The starting design is a 63-residue minibinder that lays its second helix against a helical surface of a YARHG domain-containing protein from Methylobacterium.

Target sequence: MRAALYALILVAGPTGVMADDCAEAWYQRNLIYKQAGYCFSTPRAIRTFGNADCRYDAMDRVPLSRQEQATVADLQAFERAHACPR

Starting binder: DIIVIILKTMLSIVVTLVEIVEKIEEEVNSDEDASEEEKKAVNKIKRALIYMRFLLRRKLRKQ

Predicted starting complex, target first:
Amino acid sequence: MRAALYALILVAGPTGVMADDCAEAWYQRNLIYKQAGYCFSTPRAIRTFGNADCRYDAMDRVPLSRQEQATVADLQAFERAHACPR
Amino acid sequence: DIIVIILKTMLSIVVTLVEIVEKIEEEVNSDEDASEEEKKAVNKIKRALIYMRFLLRRKLRKQ
Repeated sequence: MRAALYALILVAGPTGVMADDCAEAWYQRNLIYKQAGYCFSTPRAIRTFGNADCRYDAMDRVPLSRQEQATVADLQAFERAHACPR
Repeated sequence: DIIVIILKTMLSIVVTLVEIVEKIEEEVNSDEDASEEEKKAVNKIKRALIYMRFLLRRKLRKQ
């Protein structure tokens, strides 16, 4: 079982750093939507941000500034490029 | 060059601050007398530092 532990450590090591950055990209992207009033549909987002006082149930209806749109697009590109979990 | 040195120094500081705030968070969350306001404040500080770490890591990768 020590060999399996080392394999988990090796995978977790590089994946651990990538996982931290993936989690942060996901968090910041969804924080923009939370602040803009999006009503989340995924359990992860609901657990993290809740749906209190949300106003929009479709992402394309959420009013984002041009800067917010650019930030969301950049974070989505990061998540895609690194195969981040959804 | 000098931009890379500055970014690496800032990143090292932020990494240390994240470690410190995570320890503070553990203590606050296990403290029965800690208020919800204190827990929220520590979490907000933690989130800000983690985001700064993320941005600095990305900036360094682009160098």

Binder F54 sits among target D21, E24, A25, L75 and F78, with binder I50 and Y51 resting nearby on target E24. Around them, binder arginines pair with target D21, E24 and D74. All complexes here are models, and all outcomes are predictions rather than measurements. Each variant mutates the incumbent, the best binder so far.

R53->V replaces an arginine that only grazes target D20. For the binder carrying it, predicted association is strongly disfavored relative to the starting design. No reliable pose emerges. So light a contact hardly explains the loss, though a positive charge may matter near this acidic surface.

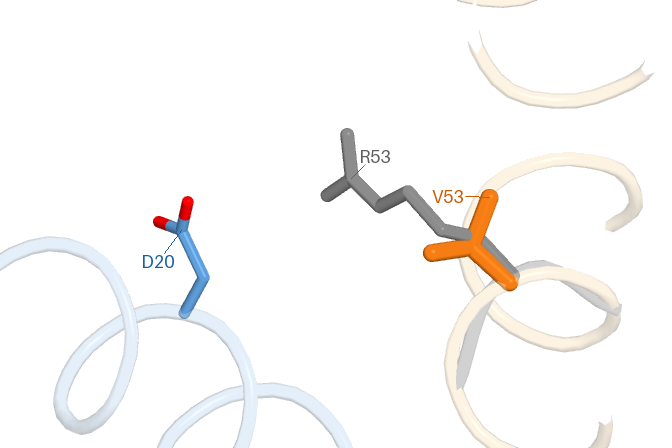
R53->V beside target D20, overlaid on the earlier pose, with the old side chain gray, the new one orange and target residues blue. The close-ups each come from a single predicted structure, whose polar contacts are dashed; some don't hold up in repeat predictions, and the text doesn't count them.

I50->R puts a charge where isoleucine rests against target E24. With this mutation, predicted binding improves greatly. R50 forms a salt bridge with E24, while binder Y51 loses its contact there. A carboxylate probably suits a cationic partner better than a hydrocarbon. This variant becomes the incumbent.

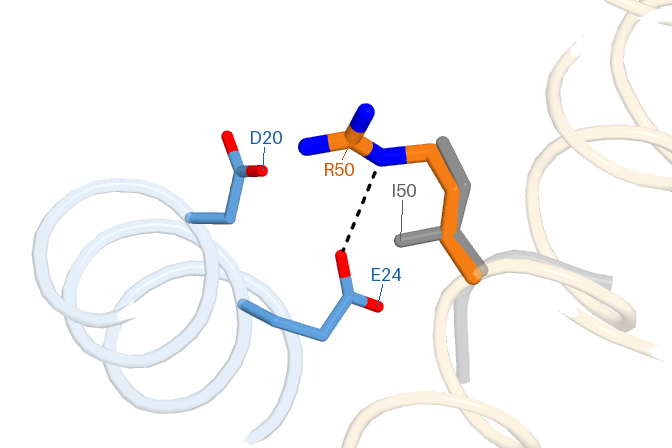
I50->R with target D20 and E24.

F54->A removes the ring lying among target D21, E24, A25, L75 and F78. The variant is predicted to perform far worse than the incumbent. It cannot be placed with confidence, likely because a methyl group leaves most of the ring's space empty.

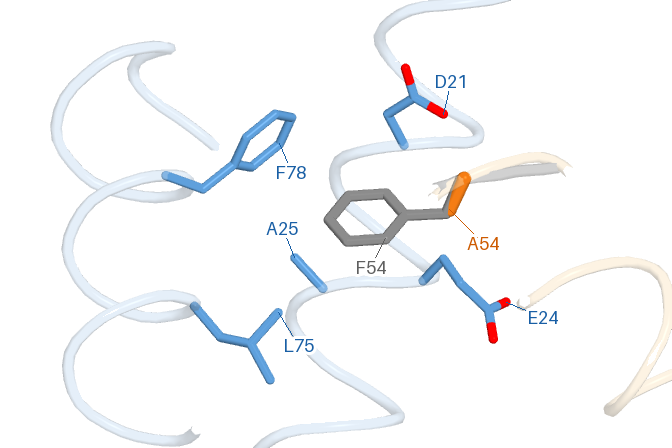
F54->A overlaid on the earlier pose, with target D21, E24, A25, L75 and F78.

Here F54->H is examined, offering the same target residues a smaller, polar ring. Modeled binding is sharply diminished, and the pose is uncertain. Together with alanine, this suggests a need for nonpolar bulk beside target L75 and F78.

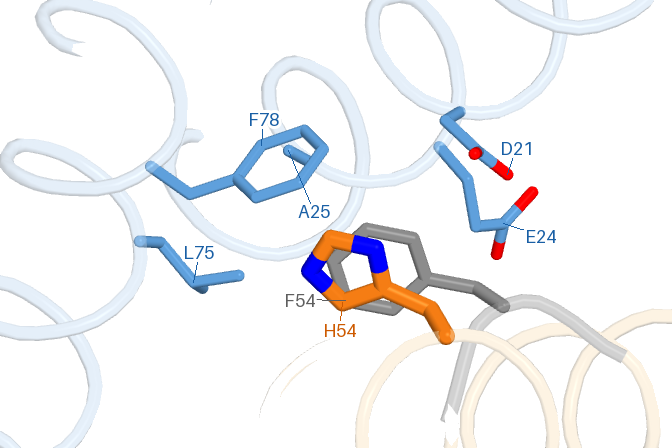
F54->H among target D21, E24, A25, L75 and F78.

R58->Q neutralizes a residue that pairs with target D74 and leans on target F78. The computed annotation is affinity-enhancing. Q58 keeps the F78 contact and gives up the salt bridge, so the contacts do not explain the gain. Q58 joins R50 in the incumbent.

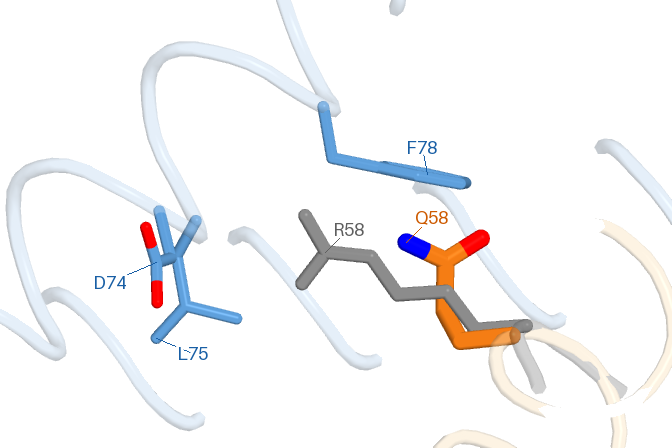
R58->Q with target D74, L75 and F78.

R47->S shortens a side chain that forms a salt bridge with target E24 and lies against target Y27. For this binder, modeled association is heavily disfavored relative to the incumbent. S47 hydrogen-bonds to Y27 and makes a backbone hydrogen bond with target Q28. The pose shifts: binder R53 trades target D20 for E24, and binder R57 leaves target V17. Serine may be too short to hold the helix in register.

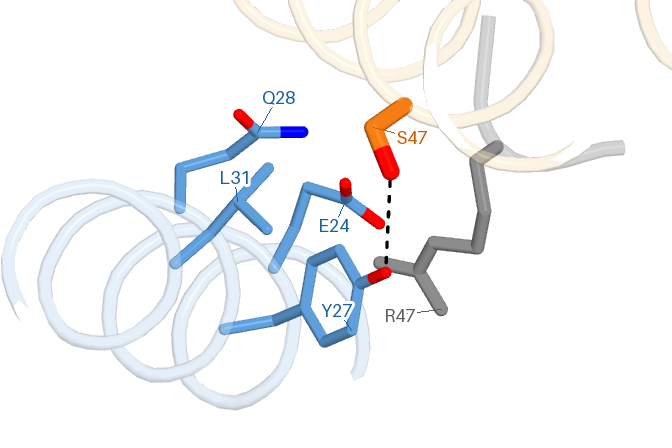
R47->S with target E24, Y27, Q28 and L31.

R47->V swaps the same partner of target E24 and Y27 for a branched hydrocarbon. With it, predicted binding weakens. V47 touches target L31 and makes a backbone hydrogen bond with target Q28, and the binder shifts much as it does with serine. Neither short residue reaches E24, which may be their shared problem.

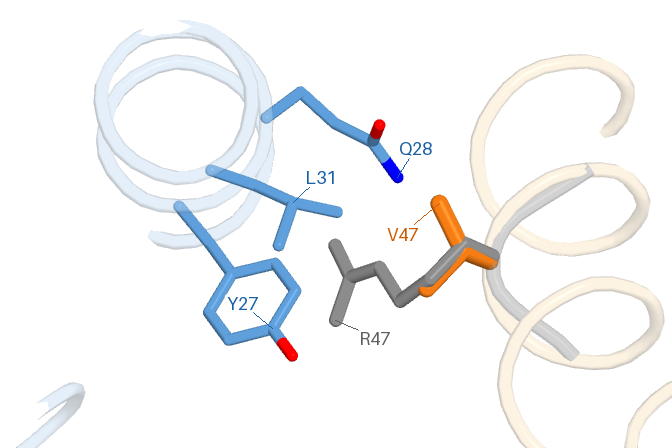
R47->V with target Y27, Q28 and L31, the old binder overlaid on the new pose.

R57->L replaces an arginine that contacts target V17 and pairs with target D21. The variant is expected to perform far worse than the incumbent, and has no dependable pose. Leucine is nonpolar enough for V17 but cannot pair with D21, the likely source of the loss.

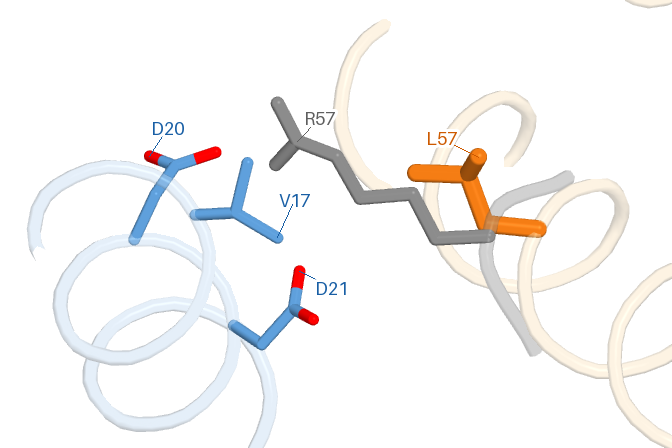
R57->L with target V17, D20 and D21.

Here R50->E reverses the binder's charge in a salt bridge to target E24. Predicted binding is greatly diminished, and no convincing complex forms in the model. Repulsion between neighboring carboxylates is a plausible cause.

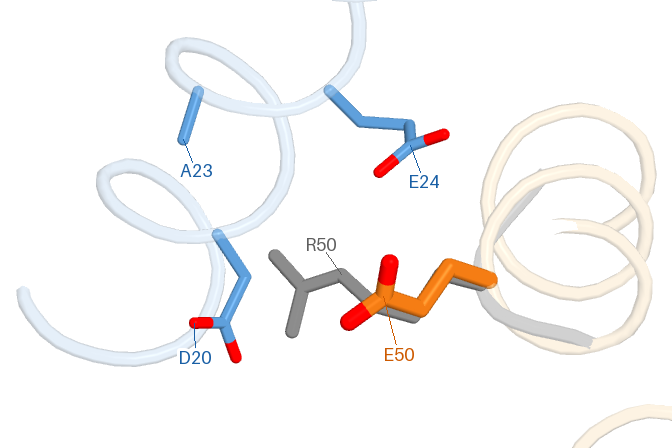
R50->E overlaid on the earlier pose, with target D20, A23 and E24.

R57->K changes the cation facing target V17 and D21. The computed annotation is affinity-reducing. K57 retains the D21 salt bridge but loses V17. The penalty is milder than with leucine, suggesting that charge does much of the work and that arginine's reach adds useful packing.

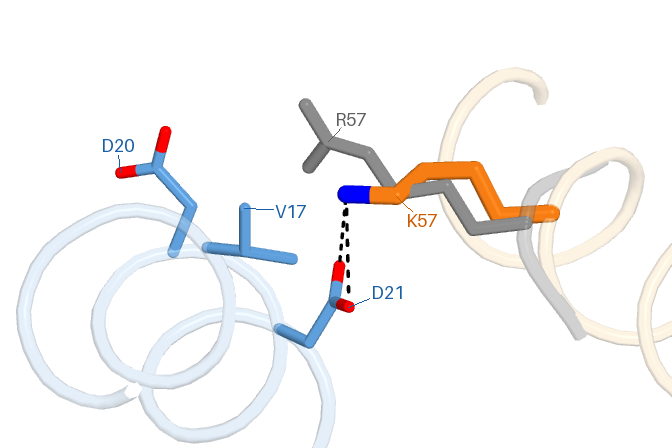
R57->K with target V17, D20 and D21.

Y51->I exchanges the ring resting on target Q28 for a branched aliphatic chain. For the binder carrying it, predicted association is strongly disfavored relative to the incumbent. Its placement is unresolved. Hydrophobicity alone apparently cannot replace tyrosine's long, flat shape.

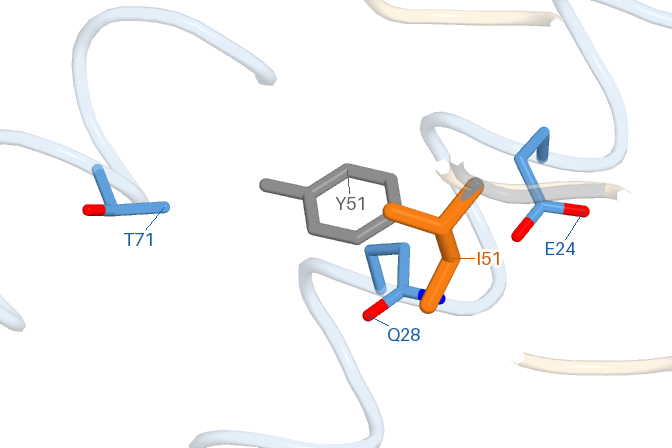
Y51->I overlaid on the earlier pose, with target E24, Q28 and T71.

R50->H puts a shorter, mostly neutral residue in place of the arginine paired with target E24. With it, modeled binding weakens. H50 only brushes E24, although binder Y51 regains its contact there. The missing salt bridge probably accounts for the decline.

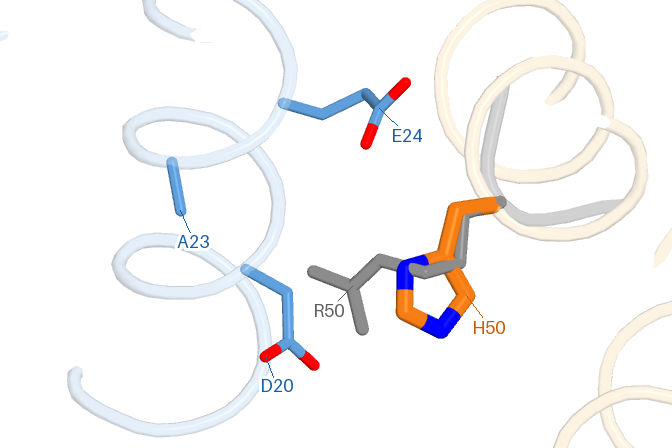
R50->H with target D20, A23 and E24.

R47->H introduces a ring where arginine pairs with target E24 and lies along target Y27. The variant is predicted to perform better than the incumbent. H47 hydrogen-bonds to E24 and nestles against both residues. Elsewhere on the binder, N43 gains a hydrogen bond to Y27, R50 adds packing against E24, and F54 loses its E24 contact. Unlike serine or valine, histidine retains both of arginine's partners, perhaps with a neater fit. The incumbent now carries H47, R50 and Q58.

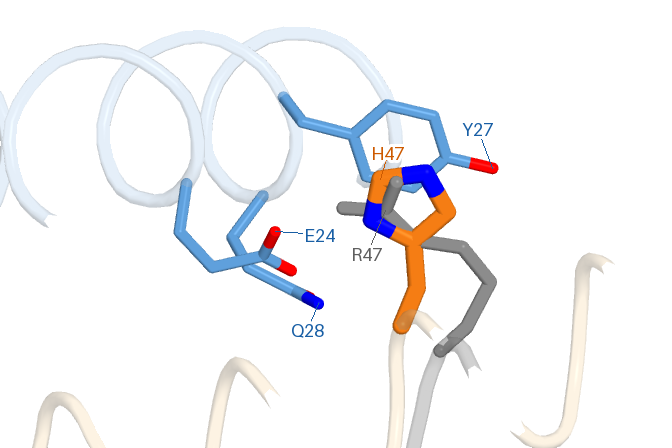
R47->H with target E24, Y27 and Q28.

Here Y51->A is examined, removing the ring that covers target Q28. Predicted binding is severely diminished. A51 scarcely reaches target E24 and Q28. Binder F54 regains E24, but the hydrogen bonds from binder N43 and H47 disappear, so the tyrosine may also steady its neighbors.

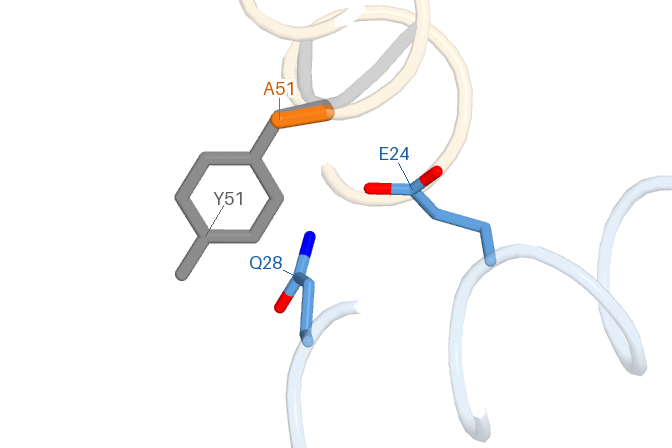
Y51->A with target E24 and Q28, the old binder overlaid on the new pose.

Y51->S keeps a hydroxyl but drops the ring that meets target Q28. The computed annotation is strongly affinity-reducing, with no trustworthy pose. Read alongside isoleucine and alanine, serine points to the ring as the likely requirement.

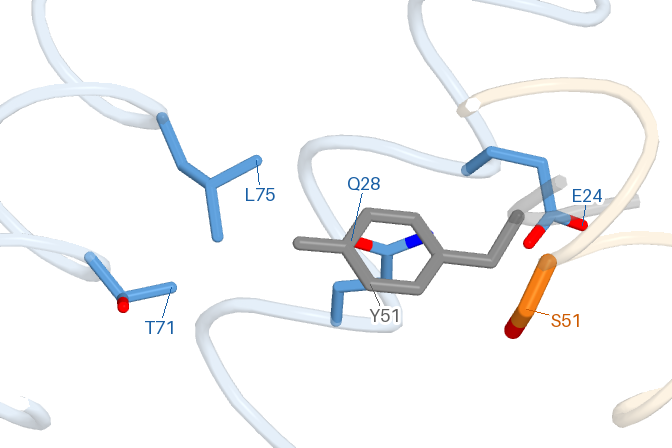
Y51->S with target E24, Q28, T71 and L75.

R57->V places a short nonpolar residue where arginine spans target V17 and D21. For this binder, modeled association is heavily disfavored relative to the incumbent. V57 makes no lasting contact and the pose shifts. Binder R50 picks up a salt bridge with target D20, while binder N43 releases target Y27. As with leucine, losing the D21 pairing is the probable cause.

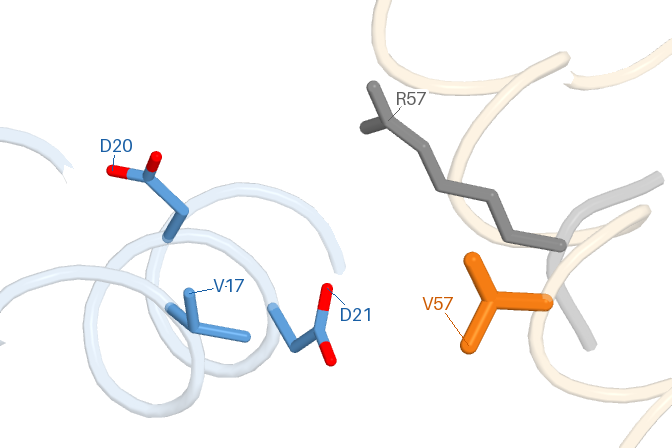
R57->V with target V17, D20 and D21.

R61->N replaces the other arginine paired with target D21. With it, predicted binding holds about steady, and the incumbent keeps R61. N61 has no persistent target contact. This bridge may be dispensable because binder R57 already engages D21.

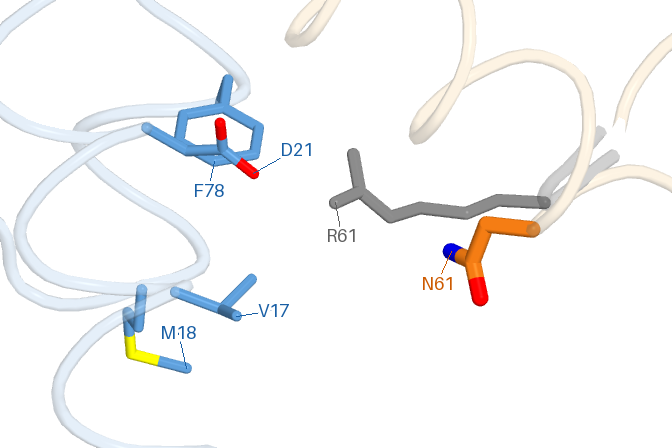
R61->N with target V17, M18, D21 and F78.

Q58->R restores arginine where glutamine rests on target F78. The variant is predicted to perform far worse than the incumbent. R58 keeps F78 and recovers the salt bridge with target D74. However, binder H47 leaves target E24, gaining a hydrogen bond to target Y27 and contact with target L31, and binder N43 loses Y27. The D74 pairing may favor a poorer seating of the helix, though the contacts do not establish this.

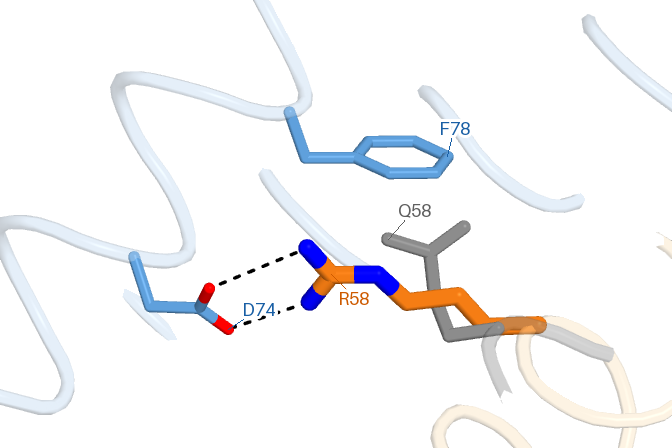
Q58->R with target D74 and F78.

The best design overall carries R47->H, I50->R and R58->Q. It is predicted to bind far better than the starting design, and its interface is modeled with confidence.

Final binder: DIIVIILKTMLSIVVTLVEIVEKIEEEVNSDEDASEEEKKAVNKIKHALRYMRFLLRQKLRKQ

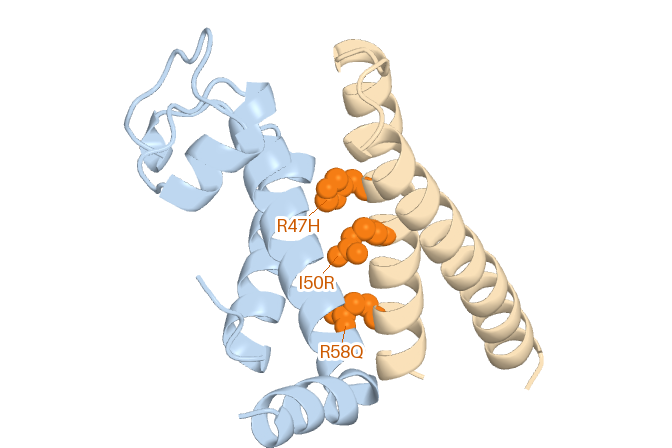
The whole final complex, with the target pale blue, the binder pale orange and the side chains that differ from the start as orange spheres.

The predictions favor a helix that presents an aromatic center flanked by well-placed positive charges. Binder position 54 wants a large nonpolar ring against target A25, L75 and F78, and position 51 wants tyrosine against target Q28. Arginine is preferred at binder positions 50, 53 and 57, where it pairs with target E24, D20 and D21, respectively. Even lysine falls short at 57. At binder position 47, histidine does best of the residues tried, engaging target E24 and Y27 with support from binder N43.

The models disfavor shrinking either central aromatic, removing any of those three charges, placing an acid at 50, or using a short side chain at 47. Yet a salt bridge is not automatically a gain. Binder position 61 gives up its bridge with little predicted change, and position 58 fares better as a neutral glutamine against target F78 than as an arginine paired with target D74.